# Fitting a nanobody to a c-type cytochrome

The surface this nanobody covers is a patch of helices and adjoining loops, where charged and polar side chains mingle with aromatic ones. It belongs to a c-type cytochrome from Reinekea sp., and the sequence here may be just one domain of that protein.

The target: MKFLKFCSVLLTLSWLSLANGAMADNNGEVLYNQYCSVCHGVIGQGDDRWPGLNDTGDMTAPPHNEKGHTWRHSSDDLVKMTLMGYRDPYNATEILTMPAYEGLLTEHQVLSIIEHIKSWWTPDQIENQRKLNQ

The starting nanobody (VHH): QVQLQESGGGLVQAGGSLRLSCAVSGSVSRFDDMDWYRQAPGKQRELVASLNSKTGTLYADSVKGRFTITRDNAKNTVYLQMNSLKPEDTAVYYCHAFDSRLFGPFDSGEYWGQGTQVTVSS

Predicted complex (target, then binder):
Amino acid sequence: MKFLKFCSVLLTLSWLSLANGAMADNNGEVLYNQYCSVCHGVIGQGDDRWPGLNDTGDMTAPPHNEKGHTWRHSSDDLVKMTLMGYRDPYNATEILTMPAYEGLLTEHQVLSIIEHIKSWWTPDQIENQRKLNQ
Amino acid sequence: QVQLQESGGGLVQAGGSLRLSCAVSGSVSRFDDMDWYRQAPGKQRELVASLNSKTGTLYADSVKGRFTITRDNAKNTVYLQMNSLKPEDTAVYYCHAFDSRLFGPFDSGEYWGQGTQVTVSS
């Protein structure tokens, strides 16, 4: 009787761990670290050379934290840029400088990433983006 | 091609004032954002002041109450009035502009000036 209750609790914890793992696929911090941090930094600091060019002549990744300009874009524009990618107009290549994430990330997942990024912004920057979203 | 040209930098004693100018080729009113950034030696470039046509002005906490960003559409110029200057304000100051109509997969819509040096002596 006591051992069966402990086994049921352990199975419930195992199921919660699996459910938490599945919900982690929509966790903005986890998604940011999987897809964004290699270029934009774990704390959104961007490339140290920004706004300069990298060794191949491409524009370096900007900060996503309060020191950059991500907060000056509406959420819809940020989703569009993330899914479609873009070619830096200052680079010598015709290849996308920001990769397209369409087919890898959903709009909902990109919005979750944006919520994580917003945790680095000042209250004034959050209010600025709120006004752009209207 | 849009060009931004900063001027008005120089050497000033602590507690002094400077006014920076950013002359814009073409019409300054086309841009949704006009900003000033600064970069001190060994530091990453940081936003100092922003003027947005929809949302108004925004300042870094370190300069609030001391710095004022303004725009003169008739002169196609953006200004940064810097008062009560401190040695820690020593940096290269950059004008920056954003045109949302150009924002897309093939253009960031962003323009940078070449910078102007401000040095504040103690």
């Amino acid at each position: 009787m006591k051992f069966l209750k402990f086994c049921s609790v352990l199975l419930t914890l195992s199921w919660l761990s699996l459910a938490n793992g599945a919900m982690a696929d929509n966790n903005g911090e986890v998604l940011y670290n999987q897809y964004c941090s290699v270029c934009h930094g774990v704390i959104g600091q961007g490339d140290d050379r920004w706004p300069g060019l990298n060794d191949t002549g491409d524009m370096t990744a900007p900060p996503h934290n309060e020191k950059g300009h991500t907060w000056r874009h509406s959420s819809d524009d940020l989703v569009k840029m993330t899914l479609m990618g873009y070619r830096d107009p200052y680079n010598a290549t015709e290849i996308l400088t920001m990769p397209a994430y369409e087919g890898l990330l959903t709009e909902h997942q990109v919005l979750s990433i944006i919520e994580h990024i917003k945790s680095w912004w000042t209250p004034d920057q959050i209010e600025n983006q709120r006004k752009l979203n209207q | 091609q849009v060009q931004l040209q900063e001027s008005g930098g120089g050497l000033v004693q602590a507690g002094g004032s400077l006014r920076l100018s950013c002359a814009v080729s073409g019409s300054v009113s086309r841009f949704d954002d006009m900003d000033w950034y600064r970069q001190a030696p060994g530091k990453q470039r940081e936003l100092v002041a922003s003027l947005n046509s929809k949302t108004g002005t925004l300042y870094a906490d370190s300069v609030k109450g001391r710095f004022t960003i303004t725009r003169d559409n008739a002169k196609n110029t953006v200004y940064l009035q810097m008062n009560s200057l401190k040695p820690e304000d020593t940096a290269v100051y950059y004008c920056h502009a954003f045109d949302s109509r150009l924002f897309g997969p093939f253009d960031s819509g962003e323009y940078w000036g070449q910078g102007t040096q401000v040095t504040v002596s103690s």

Residues are numbered sequentially along each chain, with no antibody numbering scheme. All structures and binding effects here are computed estimates that would need confirming in the lab. In each round, a script alters the best design so far, the current lead, and the variant is compared with it.

## 1. What is the expected binding outcome of T55->E?

Probably diminished binding. In the current lead, T55 of CDR2 hydrogen-bonds to the target's N128 and nestles against N128, K131 and L132, all helical residues. With glutamate there, the model cannot place the binder with confidence. A negative charge near a lysine looks attractive, but this site seems to prefer a compact side chain. T55 stays.

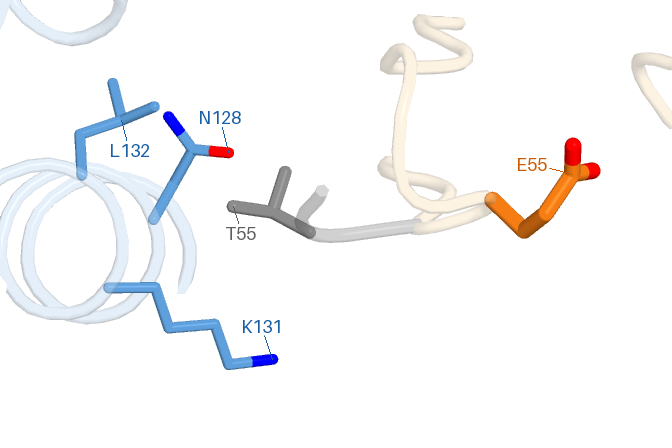
T55->E, overlaid on the earlier pose beside the target's N128, K131 and L132, with the old side chain gray, the new one orange and target residues blue. These views use one predicted model apiece and draw its polar contacts as dashes; the discussion ignores those that don't recur across predictions.

## 2. Does L102->V tend to improve or spoil predicted binding?

It seems to do neither. Position 102 lies in CDR3, and neither leucine nor the shorter valine keeps a steady hold on the target, so there is apparently little to lose or gain. The current lead is unchanged.

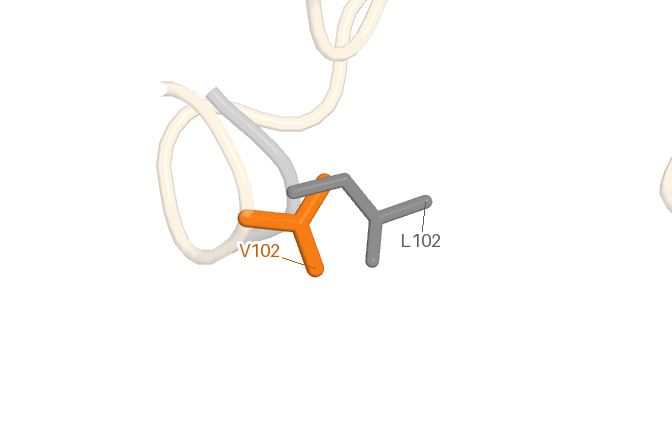
L102->V, with no target residue close enough to draw.

## 3. Can F103->L + F106->L be regarded as beneficial for engaging the target?

No, the pair is predicted to be inconsequential. In CDR3, F103 rests against the target's M81, and leucine keeps that contact while also reaching D77. F106 only grazes the target's R87 and P89, whereas L106 settles against R87. Leucines seem able to supply similar nonpolar surface without the rings, but neither substitution is kept.

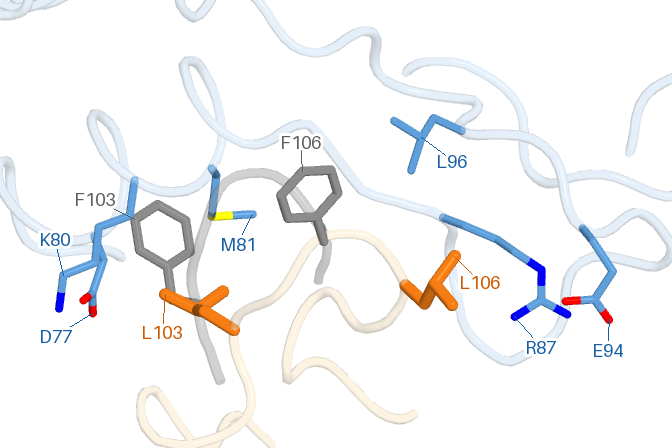
F103->L + F106->L near the target's D77, K80, M81 and R87, with the old binder overlaid on the new pose.

## 4. How is N52->G expected to affect binding?

Binding is probably unchanged. Neither N52 nor its glycine replacement in CDR2 contacts the target steadily. Elsewhere, the binder's T55 gains a backbone hydrogen bond to the target's K131, the binder's F106 meets R87, and its S108 hydrogen-bonds to Y86. These additions bring no overall advantage, and N52 remains.

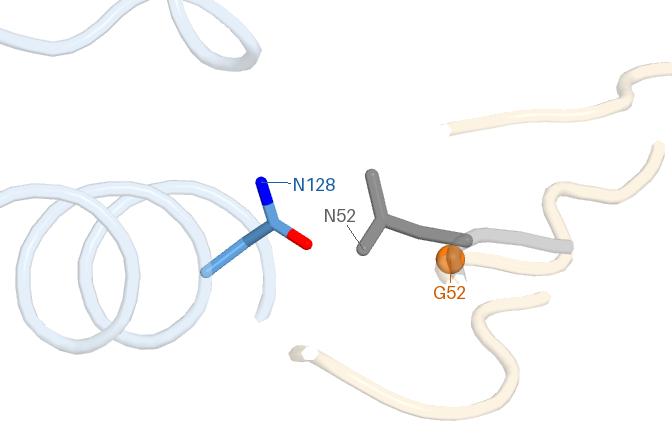
N52->G near the target's N128.

## 5. Is D33->E likely to help or hurt binding?

It is predicted to hurt. D33 in CDR1 lies against the target's R72, a natural partner for an acid. Glutamate keeps the charge and adds just one carbon, yet the modelled complex becomes uncertain. Perhaps the carboxylate no longer falls in a useful place, which would mean that matching charge is not enough here. D33 is retained.

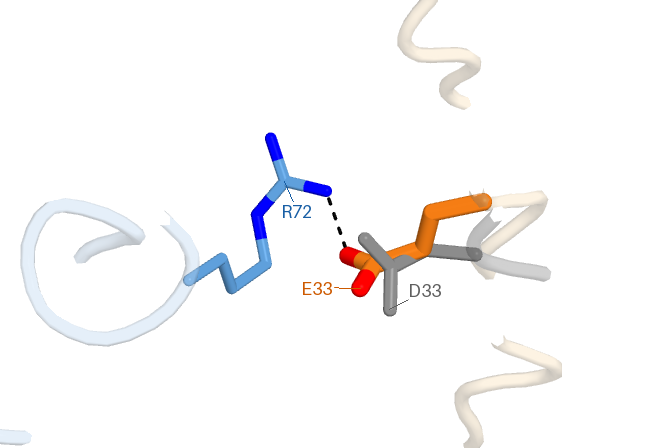
D33->E beside the target's R72.

## 6. Can S108->D be considered beneficial for target engagement?

Yes, it is predicted to be beneficial. The contacts do not show why: serine and aspartate at this CDR3 position both merely brush the target's P89. The new charge might influence how the loop sits, though that is conjecture. S108->D becomes part of the current lead.

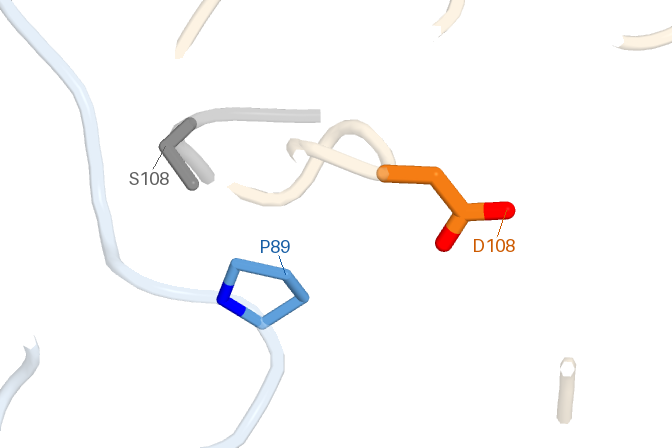
S108->D near the target's P89, with the old binder overlaid on the new pose.

## 7. What binding outcome should we expect from N52->V?

Probably much diminished binding. In the current lead, N52 makes only glancing contact with the target's L132, yet the valine variant has no dependable placement on the target. Since glycine was tolerated earlier, losing the amide is unlikely to be the whole problem. Valine branches close to the backbone and may crowd or distort CDR2. N52 stays.

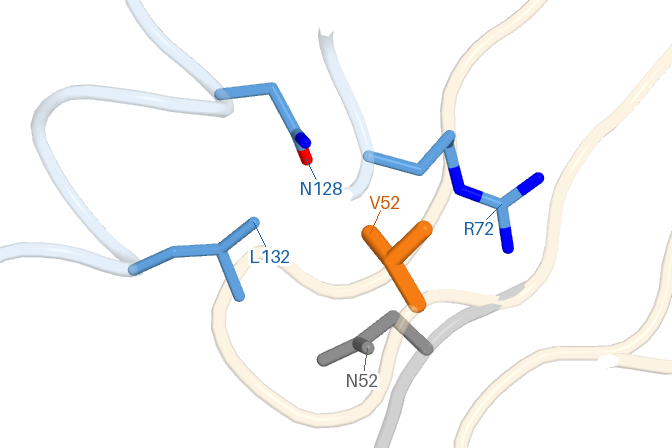
N52->V, overlaid on the earlier pose near the target's R72, N128 and L132.

## 8. Does F98->Q tend to strengthen or weaken modelled binding?

Apparently neither. F98 in CDR3 leans on the target's R72 and H73. Glutamine keeps only the H73 contact, while the binder's S50 picks up a hydrogen bond to R72. That polar interaction may make up for the missing ring. The current lead keeps F98.

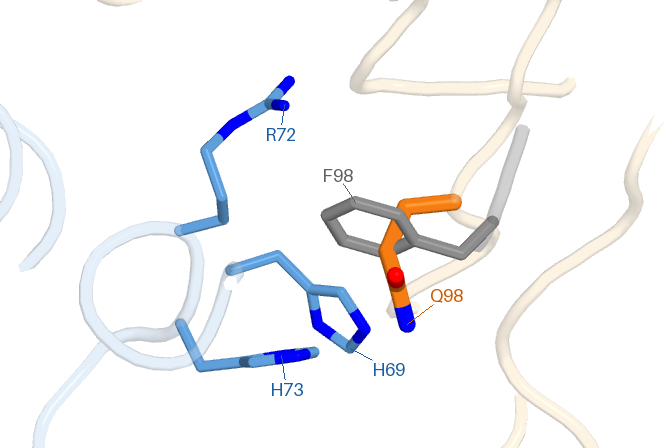
F98->Q beside the target's H69, R72 and H73.

## 9. Does F103->L alone count as beneficial for engaging the target?

No, the prediction hardly moves. By now the binder's F103 touches the target's H73, D77 and M81 and makes a backbone hydrogen bond with K80. Leucine retains just a faint touch on K80. Shedding so much at no clear cost suggests that these contacts contribute little. The substitution is set aside.

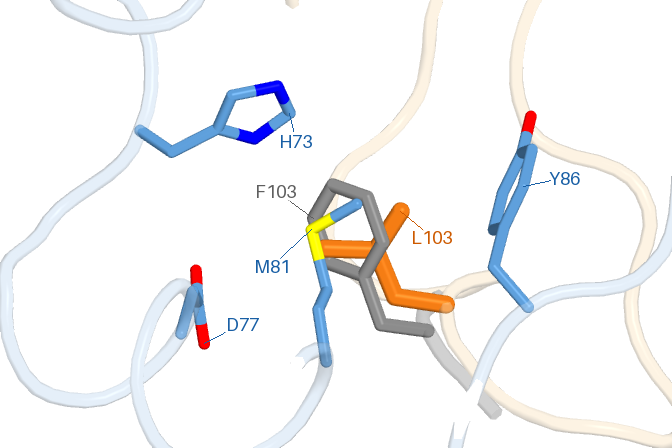
F103->L near the target's H73, D77, M81 and Y86.

## 10. What is the expected effect of F103->W on binding?

Probably none. Tryptophan gives up phenylalanine's contacts with the target's H73, D77 and K80, keeps M81 and reaches Y86. The binder's S100 also gains a hydrogen bond to the target's D77. With smaller and larger hydrophobic residues both accepted, position 103 looks accommodating. F103 stays in place.

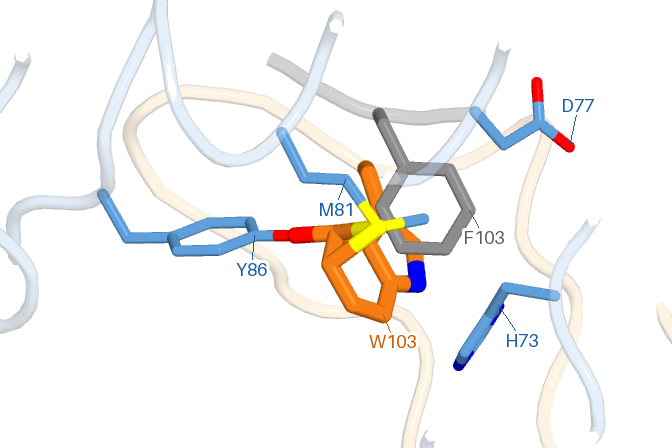
F103->W near the target's H73, D77, M81 and Y86.

## 11. Would L58->P tend to improve or spoil binding?

It is predicted to spoil it badly. L58 in CDR2 lies against the target's W71 and D124, offering the tryptophan a good nonpolar partner. With proline, no reliable complex emerges. Proline shortens the side chain's reach, restricts the backbone and removes its amide hydrogen, and any of these could be responsible. L58 is kept.

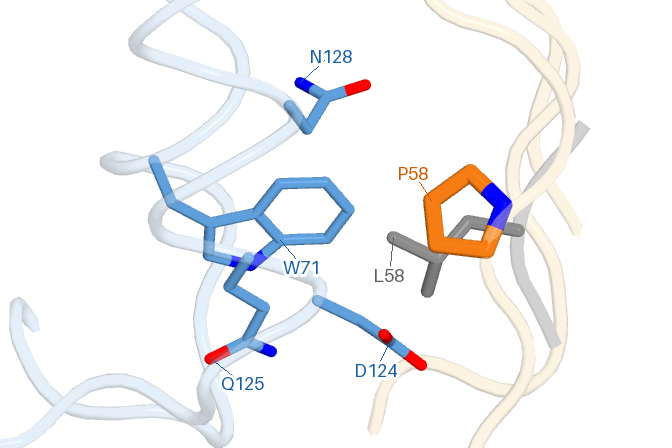
L58->P near the target's W71, D124, Q125 and N128.

## 12. Can D33->Y be regarded as beneficial for binding?

Yes, the prediction improves. In the current lead, D33 forms a salt bridge with the target's R72. Tyrosine gives that up but still lies against R72, and it hydrogen-bonds to both the R72 backbone and the target's N128. A ring tipped with a hydroxyl seems to link these parts of the surface in a way that neither aspartate nor glutamate can.

The pose shifts too. The binder's framework Y37 gains a hydrogen bond to R72, and its T55 a backbone hydrogen bond to K131. Meanwhile the binder's R45 and P105 lose contact with the target's P51 and M84, respectively. Y33 joins D108 in the current lead.

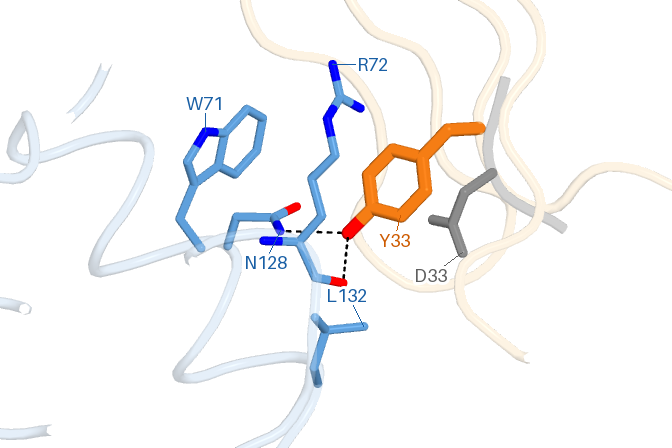
D33->Y among the target's W71, R72, N128 and L132.

## 13. What should we expect from L102->V in this background?

Probably unchanged binding, as before. Even in the shifted pose, neither leucine nor valine at this CDR3 position touches the target consistently, which may be why trimming it makes no difference. L102 stays.

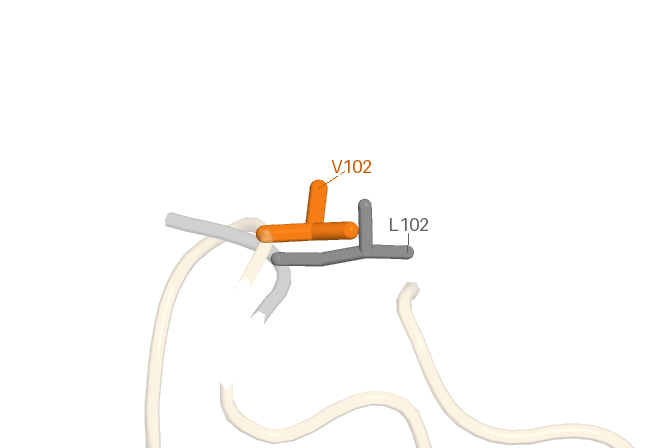
L102->V, with no target residue within drawing range.

## 14. Does P105->G + G109->I tend to improve or spoil predicted binding?

It seems to do neither. In CDR3, P105 skims the target's Y86, and glycine loses that touch. Position 109 does the reverse, going from no steady contact to a light brush with Y86. The pose shifts, but one marginal contact has essentially replaced another. Neither substitution is carried forward.

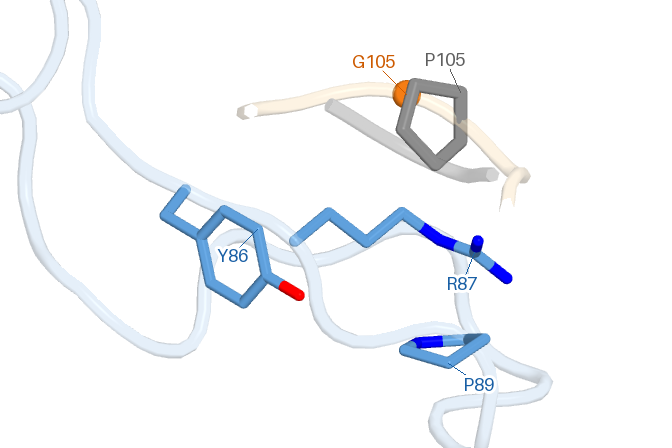
The P105->G substitution near the target's Y86, R87 and P89.

## 15. Can S100->A + G109->I be considered beneficial for target engagement?

Yes, the pair is predicted to help, although its own contacts do not explain the gain. Alanine, like serine, only grazes the target's R72 and H73, and position 109 has no steady contact before or after. Elsewhere, the binder's L102 comes to rest against the target's D77, while its F103 leaves M81.

CDR3 may be settling into a better arrangement. Neither substitution has been tried alone, so they share the credit, and both enter the current lead.

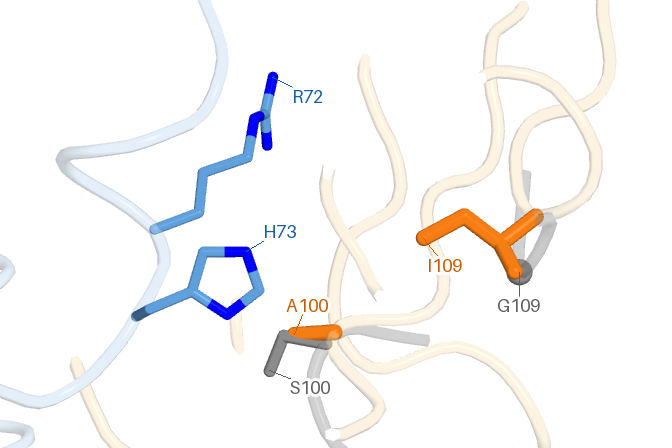
S100->A + G109->I, with the target's R72 and H73.

## 16. What is the expected binding outcome of T55->H?

Probably much diminished binding. The binder's T55 hydrogen-bonds to the target's N128, makes a backbone hydrogen bond with K131, and fits against both of them and L132. Histidine leaves the binder's position unresolved. It can form hydrogen bonds, but like glutamate it is larger than threonine and lacks its hydroxyl, so size and bonding geometry are the likely problems. T55 remains.

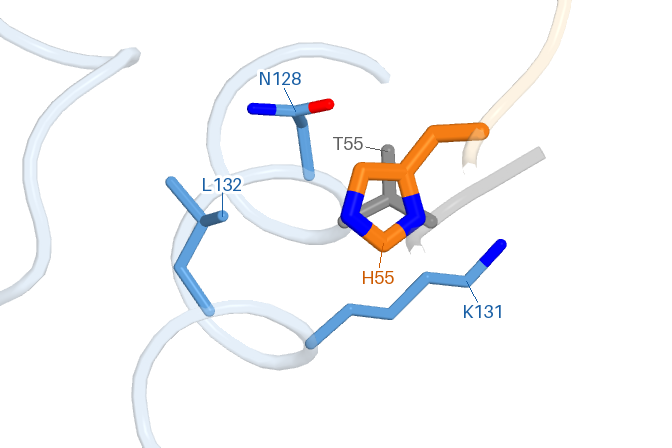
T55->H, overlaid on the earlier pose beside the target's N128, K131 and L132.

## What this target wants from a binder

The best design overall comes from round 15 and carries D33->Y + S100->A + S108->D + G109->I. It is predicted to bind far better than the starting nanobody, with moderate confidence in the modelled interface.

Its sequence: QVQLQESGGGLVQAGGSLRLSCAVSGSVSRFDYMDWYRQAPGKQRELVASLNSKTGTLYADSVKGRFTITRDNAKNTVYLQMNSLKPEDTAVYYCHAFDARLFGPFDDIEYWGQGTQVTVSS

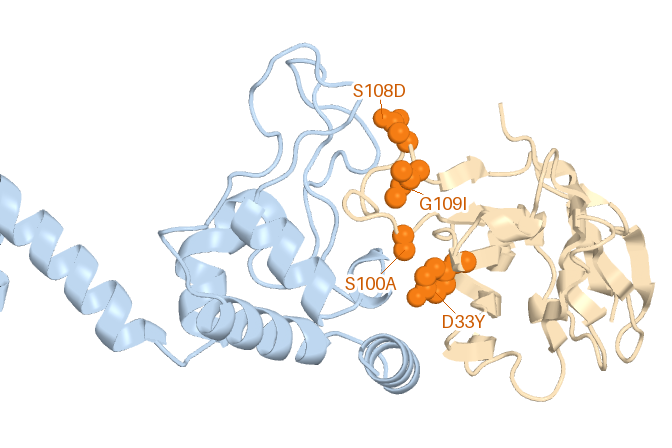
The final complex, with the target pale blue, the binder pale orange and side chains that differ from the start shown as orange spheres.

The predictions favor a tyrosine at binder position 33, linking the target's R72 and N128. The binder's D35 adds a salt bridge to R72 and its Y37 a hydrogen bond. In CDR2, they favor a compact threonine at 55 against the target's N128, K131 and L132, and a leucine at 58 against W71, D124 and Q125.

Around this core, the binder's L47 meets the target's W71, its K54 meets L132, and its E110 hydrogen-bonds to H69. The binder's K64 forms a salt bridge with the target's D124, though the binder's D61 puts a like charge close by. These positions, along with 35 and 37, were never varied, so their importance is untested.

CDR3 appears more forgiving. Its F98 covers the target's H69, R72 and H73, L102 covers D77 and M81, and F103 rests on Y86, but the substitutions tried at these positions in earlier leads were neutral. The predictions favor D108, which ends up against the target's Y90, and A100 together with I109, for reasons the contacts leave open.

What they advise against lies in CDR1 and CDR2: glutamate at 33, valine at 52, larger side chains such as glutamate or histidine at 55, and proline at 58.